User: The target is the Domain of unknown function DB domain-containing protein from Loa loa.

Target sequence: MLVVPGLSIHPLSQFFSVCGTVDAEFAPCVQKEIADQIFYDCCKLYIKPECHELCRYETNRDMAQLLLLEIFHTKKCSLDNVPAVLYCASQNRDNRLCCRQFGLTSGKLGVRREFLRMCDPFHFYIPMLRDYDFVCLSNWNIIMYCHHGGLMY

Starting minibinder: SRIERLADVIVKFVKEKQPELTQEEYDQLKKEQVEIAESGDYEFVKKYLRKILKDEDDVKHVLRLTMIIQ

This is the structural model for those sequences.
Amino acid sequence: MLVVPGLSIHPLSQFFSVCGTVDAEFAPCVQKEIADQIFYDCCKLYIKPECHELCRYETNRDMAQLLLLEIFHTKKCSLDNVPAVLYCASQNRDNRLCCRQFGLTSGKLGVRREFLRMCDPFHFYIPMLRDYDFVCLSNWNIIMYCHHGGLMY
Amino acid sequence: SRIERLADVIVKFVKEKQPELTQEEYDQLKKEQVEIAESGDYEFVKKYLRKILKDEDDVKHVLRLTMIIQ
């Protein structure tokens, strides 16, 4: 009989959660400083320097919204660069399960499926953002949390 | 006050694009930016933006910023 070592039974789940899994609420396996560097290094290869301020895993909702508003208000970085930023953040991983678990489906405009594409930009090519996609950017913190949590060493 | 702080950024952009608007028009814009968080009625905000902004590209830009701050 095969038993999975370290798998938590319900009363023990809080003691044996493996990073980056549903049971750990996708807590990251890669430390933020290292993750941010990986993200930024990808951005240096594919994205214009004026957009590089986006290239960190900002998971605080207020700070993420201010970051986006400041960059796009000043037109320092065009909103057309968001798909490339998402590509770099994802590191070629599908993080839709995390995004679904954290409720990236509460868009008032009914664009739930397009929200999930932002959590898997490698497999769902996003050539440009449509107007409905910008509602999803209000959840930048969730998208970044899930992409960070999906990183593997 | 997060919504009010973010709404002030949007009003500043509109002032730069349409400096001829009245203070009442800017105040109304800020009020609508704050209230959209409760209503979710982006078509209502778009109609107002079209009344005060001459350039459709500016309407689109401001609407996109409005969506981001939700």

Reply: Every structure and outcome here is a computed prediction, with no binding measurements behind it.

User: What do the binder mutations S39->T in helix 2 and K46->E in helix 3 do?

Reply: Predicted affinity rises sharply, making this mutant the incumbent. Neither position touches the target steadily before or after, so the cause is unclear. Elsewhere, binder R5 gains a salt bridge to target D62 and binder H61 a hydrogen bond to target H73, while some packing disappears.

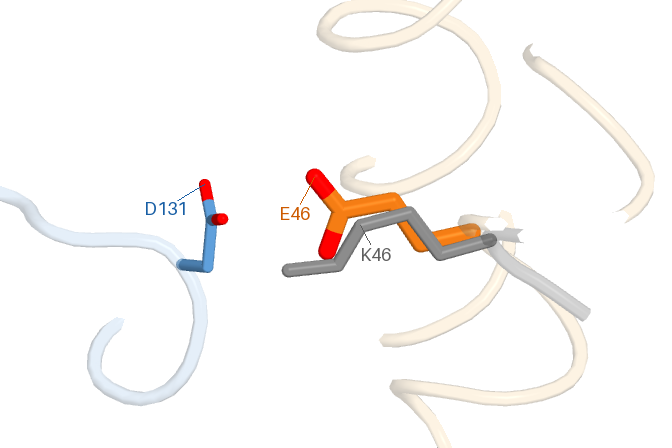
Binder K46->E near target D131, with old side chains gray, new ones orange and target residues blue. Throughout, dashed lines are the polar contacts of just the one model drawn; only those that persist from model to model count as bonds in the text.

User: What about I10->G in helix 1 with R64->N in helix 4?

Reply: The mutant badly underperforms the incumbent in silico and has no reliable pose. Binder I10 rests on target L69, and binder R64 on target L79 and F134. Shortening both plausibly removes that packing.

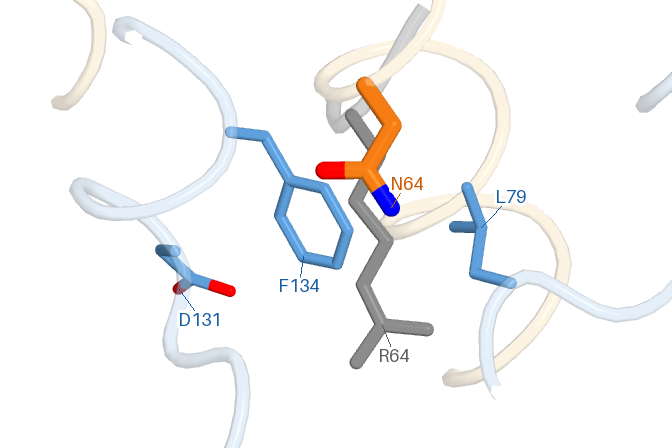
Binder R64->N, overlaid on the earlier pose, with target L79, D131 and F134.

User: And R64->I with L65->F, both in helix 4?

Reply: Predicted affinity falls steeply. Binder I64 retains arginine's contacts with target L79 and F134, and binder F65 adds target F72 to leucine's L69 and H73. However, binder H61 loses target H73, perhaps displaced by the ring.

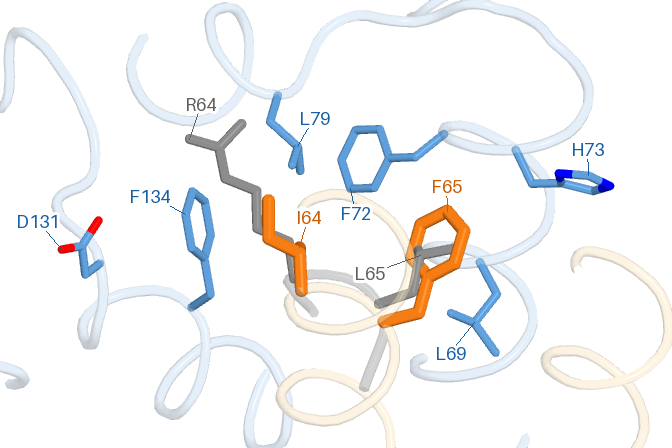
Binder R64->I and L65->F with target L69, F72, H73 and F134.

User: How does R64->M fare with I69->S, at the end of helix 4?

Reply: It underperforms heavily in silico, with no dependable placement. Methionine cannot supply arginine's charge, and small, polar serine probably cannot replace binder I69's hydrophobic contact with target L69.

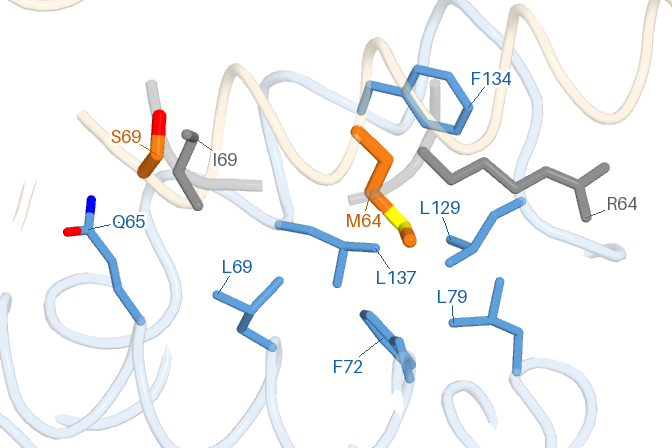
Binder R64->M and I69->S with target Q65, L69, L79 and F134.

User: Suppose helix 2 takes A37->M and helix 4 takes I68->V?

Reply: Predicted affinity drops far, and the pose is uncertain. Binder A37 only grazes target L109, whereas binder I68 lies against target L68 and F72. The shorter valine may underfill that hydrophobic site, though methionine could also be responsible.

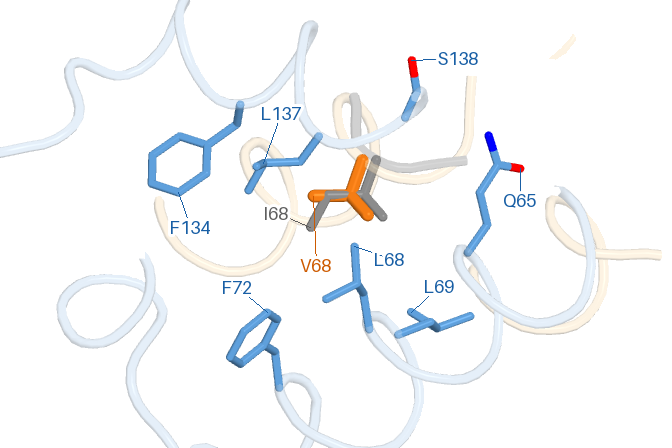
Binder I68->V with target Q65, L68, L69 and F72.

User: What if I69->S comes with L63->I in helix 4?

Reply: A large fall in predicted affinity follows. Binder position 63 has no stable target contact either way. Binder S69 gives up packing on target L69 for a backbone hydrogen bond to target Q65, apparently a poor exchange.

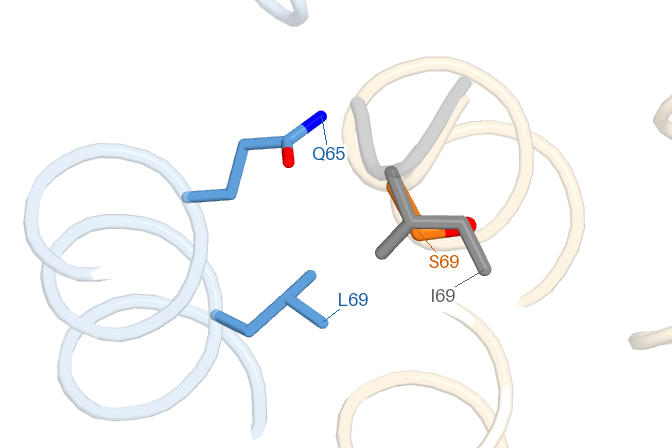
Binder I69->S with target Q65 and L69.

User: And R2->K in helix 1 with L65->Y?

Reply: In silico, this underperforms by a wide margin. Binder K2 keeps arginine's salt bridge to target D62 and hydrogen bond to target Q65, but leaves target R61. Binder Y65 touches target L69 and H73, as leucine does. The loss of binder R5's salt bridge may contribute.

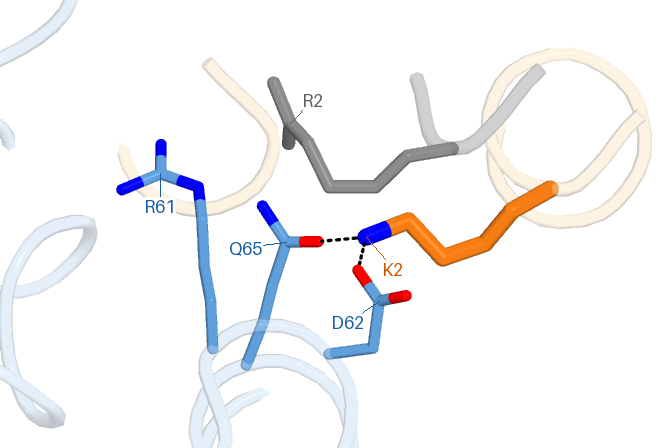
Binder R2->K with target R61, D62 and Q65.

User: What comes of L6->A in helix 1 with I69->L?

Reply: Predicted affinity falls a long way. Binder L6 packs against target Q65 and L66, which alanine fails to reach, and binder R5's salt bridge also goes. The new leucine still meets target L69, so suspicion leans toward the alanine.

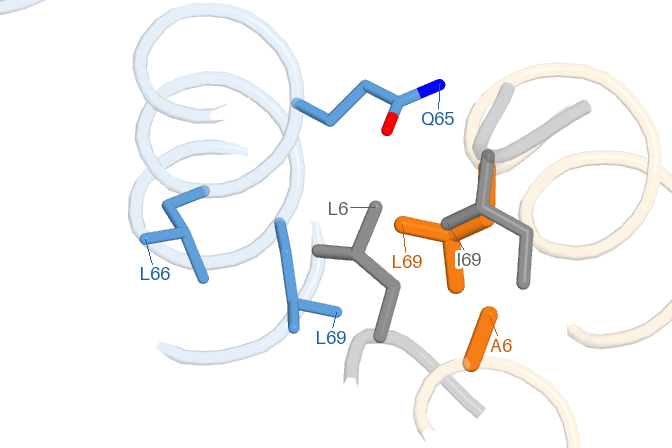
Binder L6->A and I69->L with target Q65, L66 and L69.

User: How about R2->K with E16->Q, also in helix 1?

Reply: The mutant strongly underperforms in silico, and no trustworthy pose emerges. Binder E16 merely brushes target H73, while binder R2 engages target R61, D62 and Q65. Both lysine mutants suggest that positive charge alone may not replace arginine's broad, hydrogen-bonding tip.

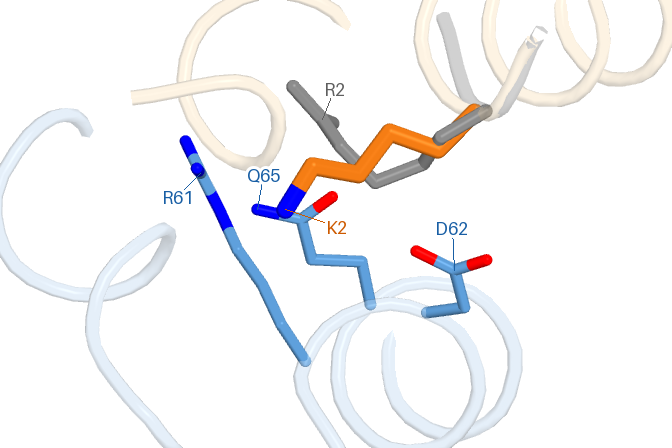
Binder R2->K, overlaid on the earlier pose, with target R61, D62 and Q65.

User: What happens with R5->L in helix 1 and L65->F?

Reply: Predicted affinity plunges, leaving the placement uncertain. Leucine cannot form binder R5's salt bridge to target D62, and phenylalanine changes the shape presented to target L69 and H73. Either could matter.

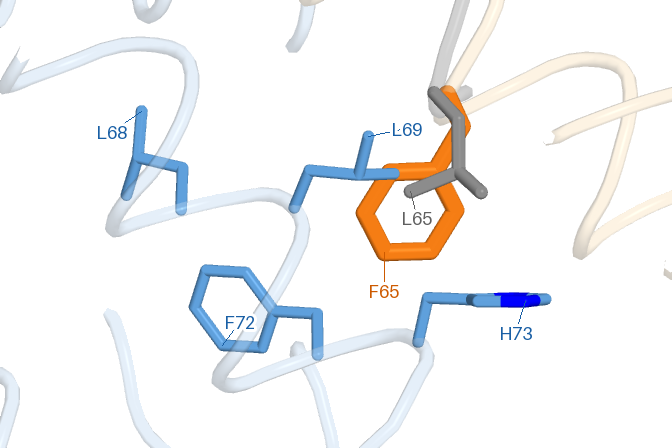
Binder L65->F with target L69, F72 and H73.

User: And R64->L with L65->T?

Reply: This falls far below the incumbent in predicted affinity and lacks a credible pose. Leucine removes the binder's polar group near target D131, while threonine offers less hydrophobic surface to target L69 and suits helices less well.

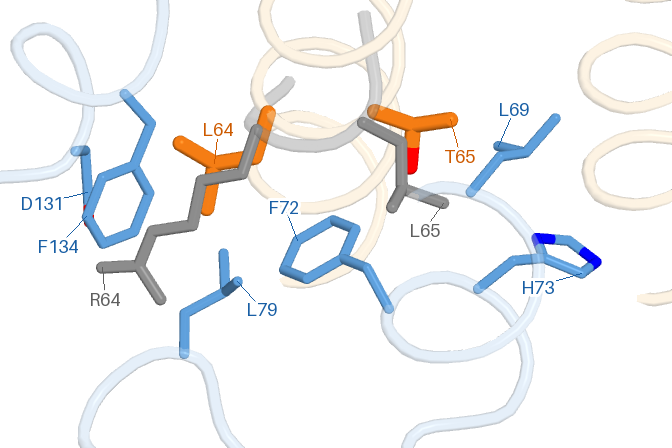
Binder R64->L and L65->T with target L69, H73, D131 and F134.

User: What do V62->Y and R64->H do in helix 4?

Reply: The mutant outperforms in silico and becomes the incumbent. Binder Y62 reaches target H73, where valine has no lasting contact. Binder H64 loses arginine's contact with target L79, but keeps F134 and hydrogen-bonds to D131. A polar ring plausibly suits this mixed acidic and aromatic patch, although neither mutation is tested alone.

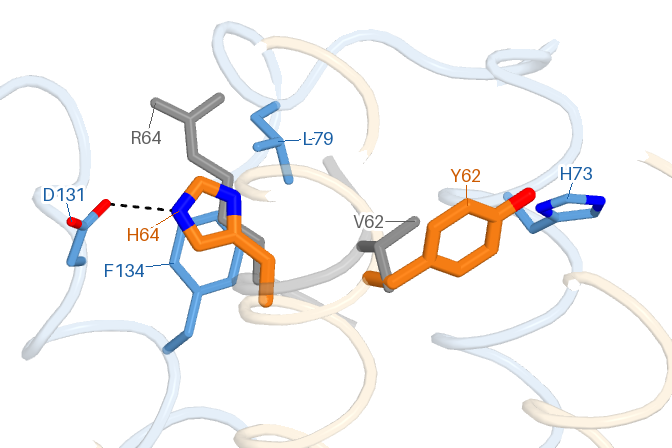
Binder V62->Y and R64->H with target H73, L79, D131 and F134.

User: What about G40->W in a loop with M67->R in helix 4?

Reply: Predicted affinity declines sharply, with no convincing pose. Binder M67 packs on target D131, F134 and V135, a largely hydrophobic patch that may disfavor charge. Binder G40 only skims target K108, but replacing a glycine could strain the loop.

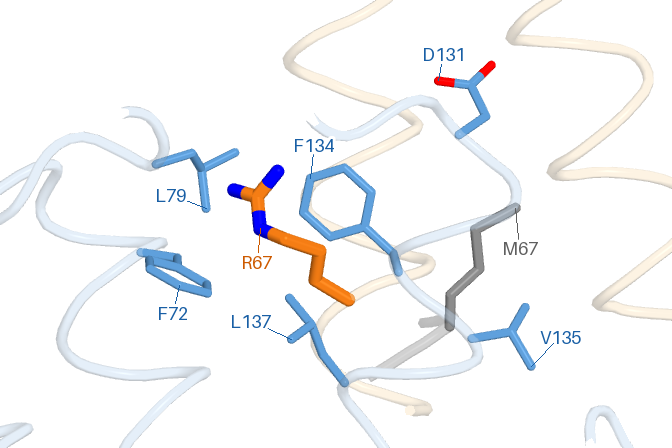
Binder M67->R, overlaid on the earlier pose, with target D131, F134 and V135.

User: And Q18->H in a loop with I36->A in helix 2?

Reply: Predicted affinity rises, and both mutations carry into the new incumbent. Neither position holds a target contact before or after, so any effect is presumably indirect. Binder F13 gains target L69 and binder Q70 a backbone hydrogen bond to target Q65, while binder Y62 leaves target H73.

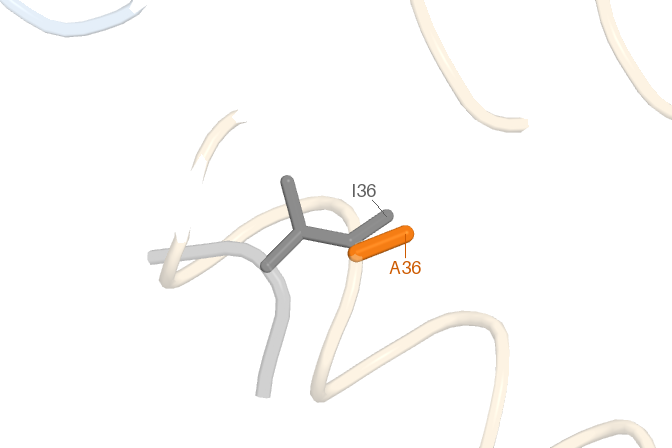
Binder I36->A, with no target residue close enough to draw.

User: How does R5->H do with L6->A?

Reply: It underperforms in silico. Binder H5 trades arginine's salt bridge to target D62 for packing on target L66. Binder A6 hardly reaches target L69, whereas leucine covers target Q65, L66 and L69, again suggesting that alanine is too small.

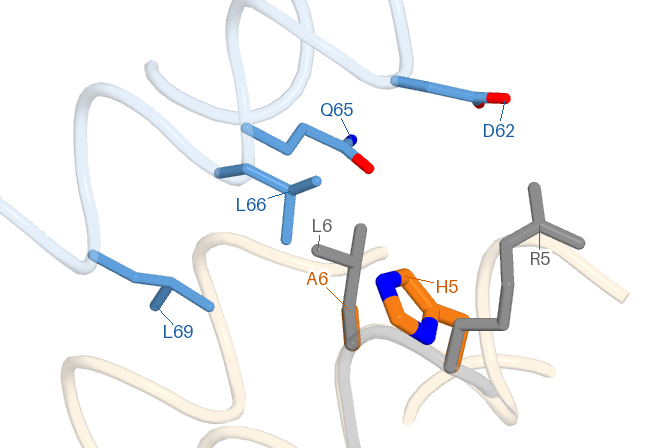
Binder R5->H and L6->A with target D62, Q65, L66 and L69.

User: What about F13->V in helix 1 with L65->H?

Reply: Predicted affinity falls markedly. Binder V13 keeps phenylalanine's contact with target H73 but loses L69. Binder H65 extends beyond target L69 to F72 and H73, yet binder H61 loses its hydrogen bond there, so the wider coverage may carry a cost.

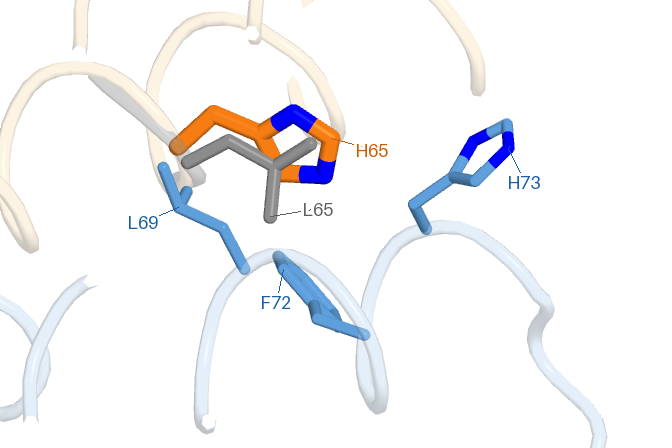
Binder L65->H with target L69, F72 and H73.

User: And L65->Y with M67->W?

Reply: Predicted affinity is essentially unchanged, so the incumbent stays. Binder W67 preserves methionine's contacts with target D131, F134 and V135. Binder Y65 keeps target L69 and hydrogen-bonds to target H73, possibly offsetting the bond that binder H61 loses.

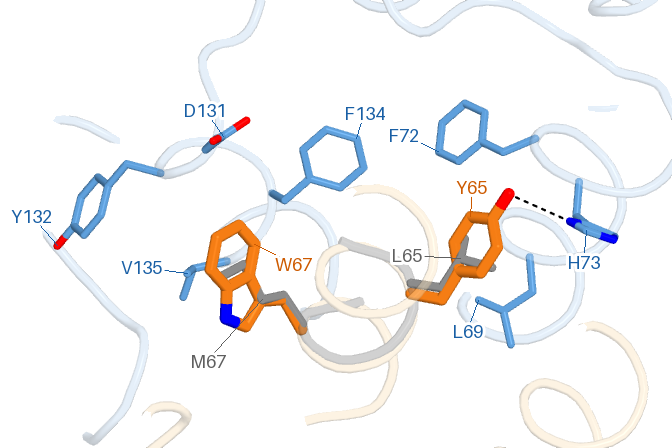
Binder L65->Y and M67->W with target L69, H73, F134 and V135.

User: What does E38->W in helix 2 do with L65->I?

Reply: The pair underperforms severely in silico. Binder W38 loses glutamate's glancing contact with target L109. Binder I65 adds target F72 and H73 to L69, but helix 1 loses packing and R5's salt bridge, hinting at a shifted fit.

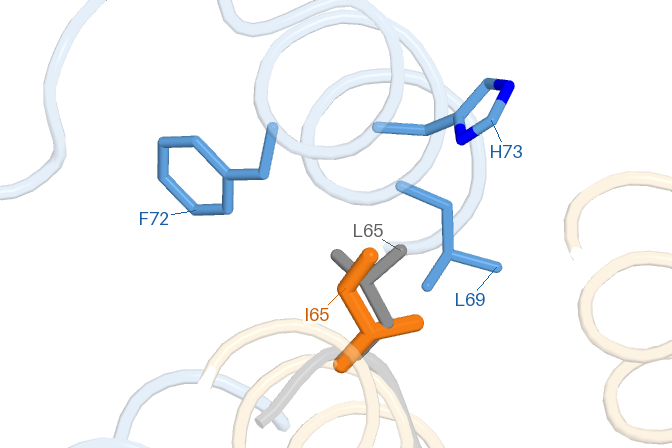
Binder L65->I with target L69, F72 and H73.

User: And R2->L with L6->F?

Reply: Predicted affinity falls substantially. Binder L2 still touches target D62 but cannot make arginine's salt bridge or its hydrogen bond to target Q65. Binder F6 adds target D62 to leucine's contacts, while binder R5's salt bridge vanishes. The lost polar bonds probably outweigh the extra packing.

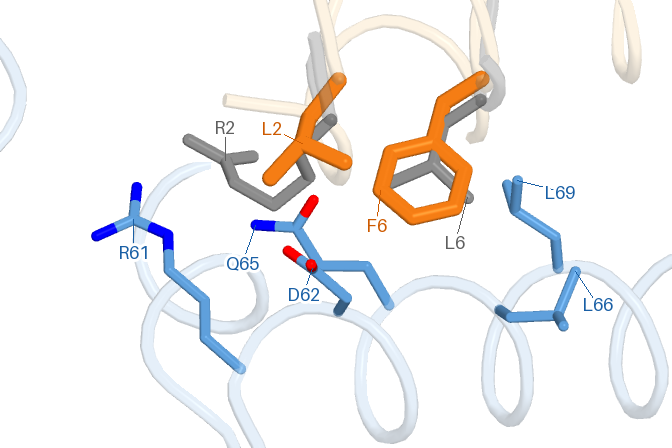
Binder R2->L and L6->F with target R61, D62, Q65, L66 and L69.

User: Which design is best overall, and what does this target want?

Reply: The best carries Q18->H, I36->A, S39->T, K46->E, V62->Y and R64->H. It far outperforms the start in silico, with a confidently modelled interface.

Final sequence: SRIERLADVIVKFVKEKHPELTQEEYDQLKKEQVEAAETGDYEFVEKYLRKILKDEDDVKHYLHLTMIIQ

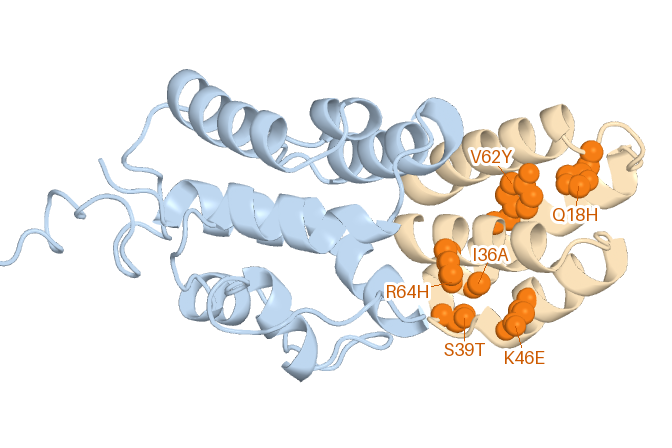
The final complex, with the target pale blue, the binder pale orange and side chains that differ from the start as orange spheres.

Because the mutations come in pairs, individual preferences are inferences. The predictions favor arginines at binder positions 2 and 5, paired with target D62. They also favor hydrophobic side chains at binder L6, V9, I10, F13, L65, I68 and I69, which surround target L69 and extend to target L66 and F72.

Target H73 appears to want a hydrogen-bonding partner, supplied by binder H61. Around target D131, F134 and V135, the predictions favor histidine at binder position 64 and a large uncharged residue at 67, either methionine or possibly tryptophan.

They argue against shrinking the hydrophobic side chains, replacing the helix 1 arginines, or putting an aliphatic residue at binder position 64 or a charge at 67. Leucine remains the safest choice at binder position 65, where extra contacts never bring a predicted gain.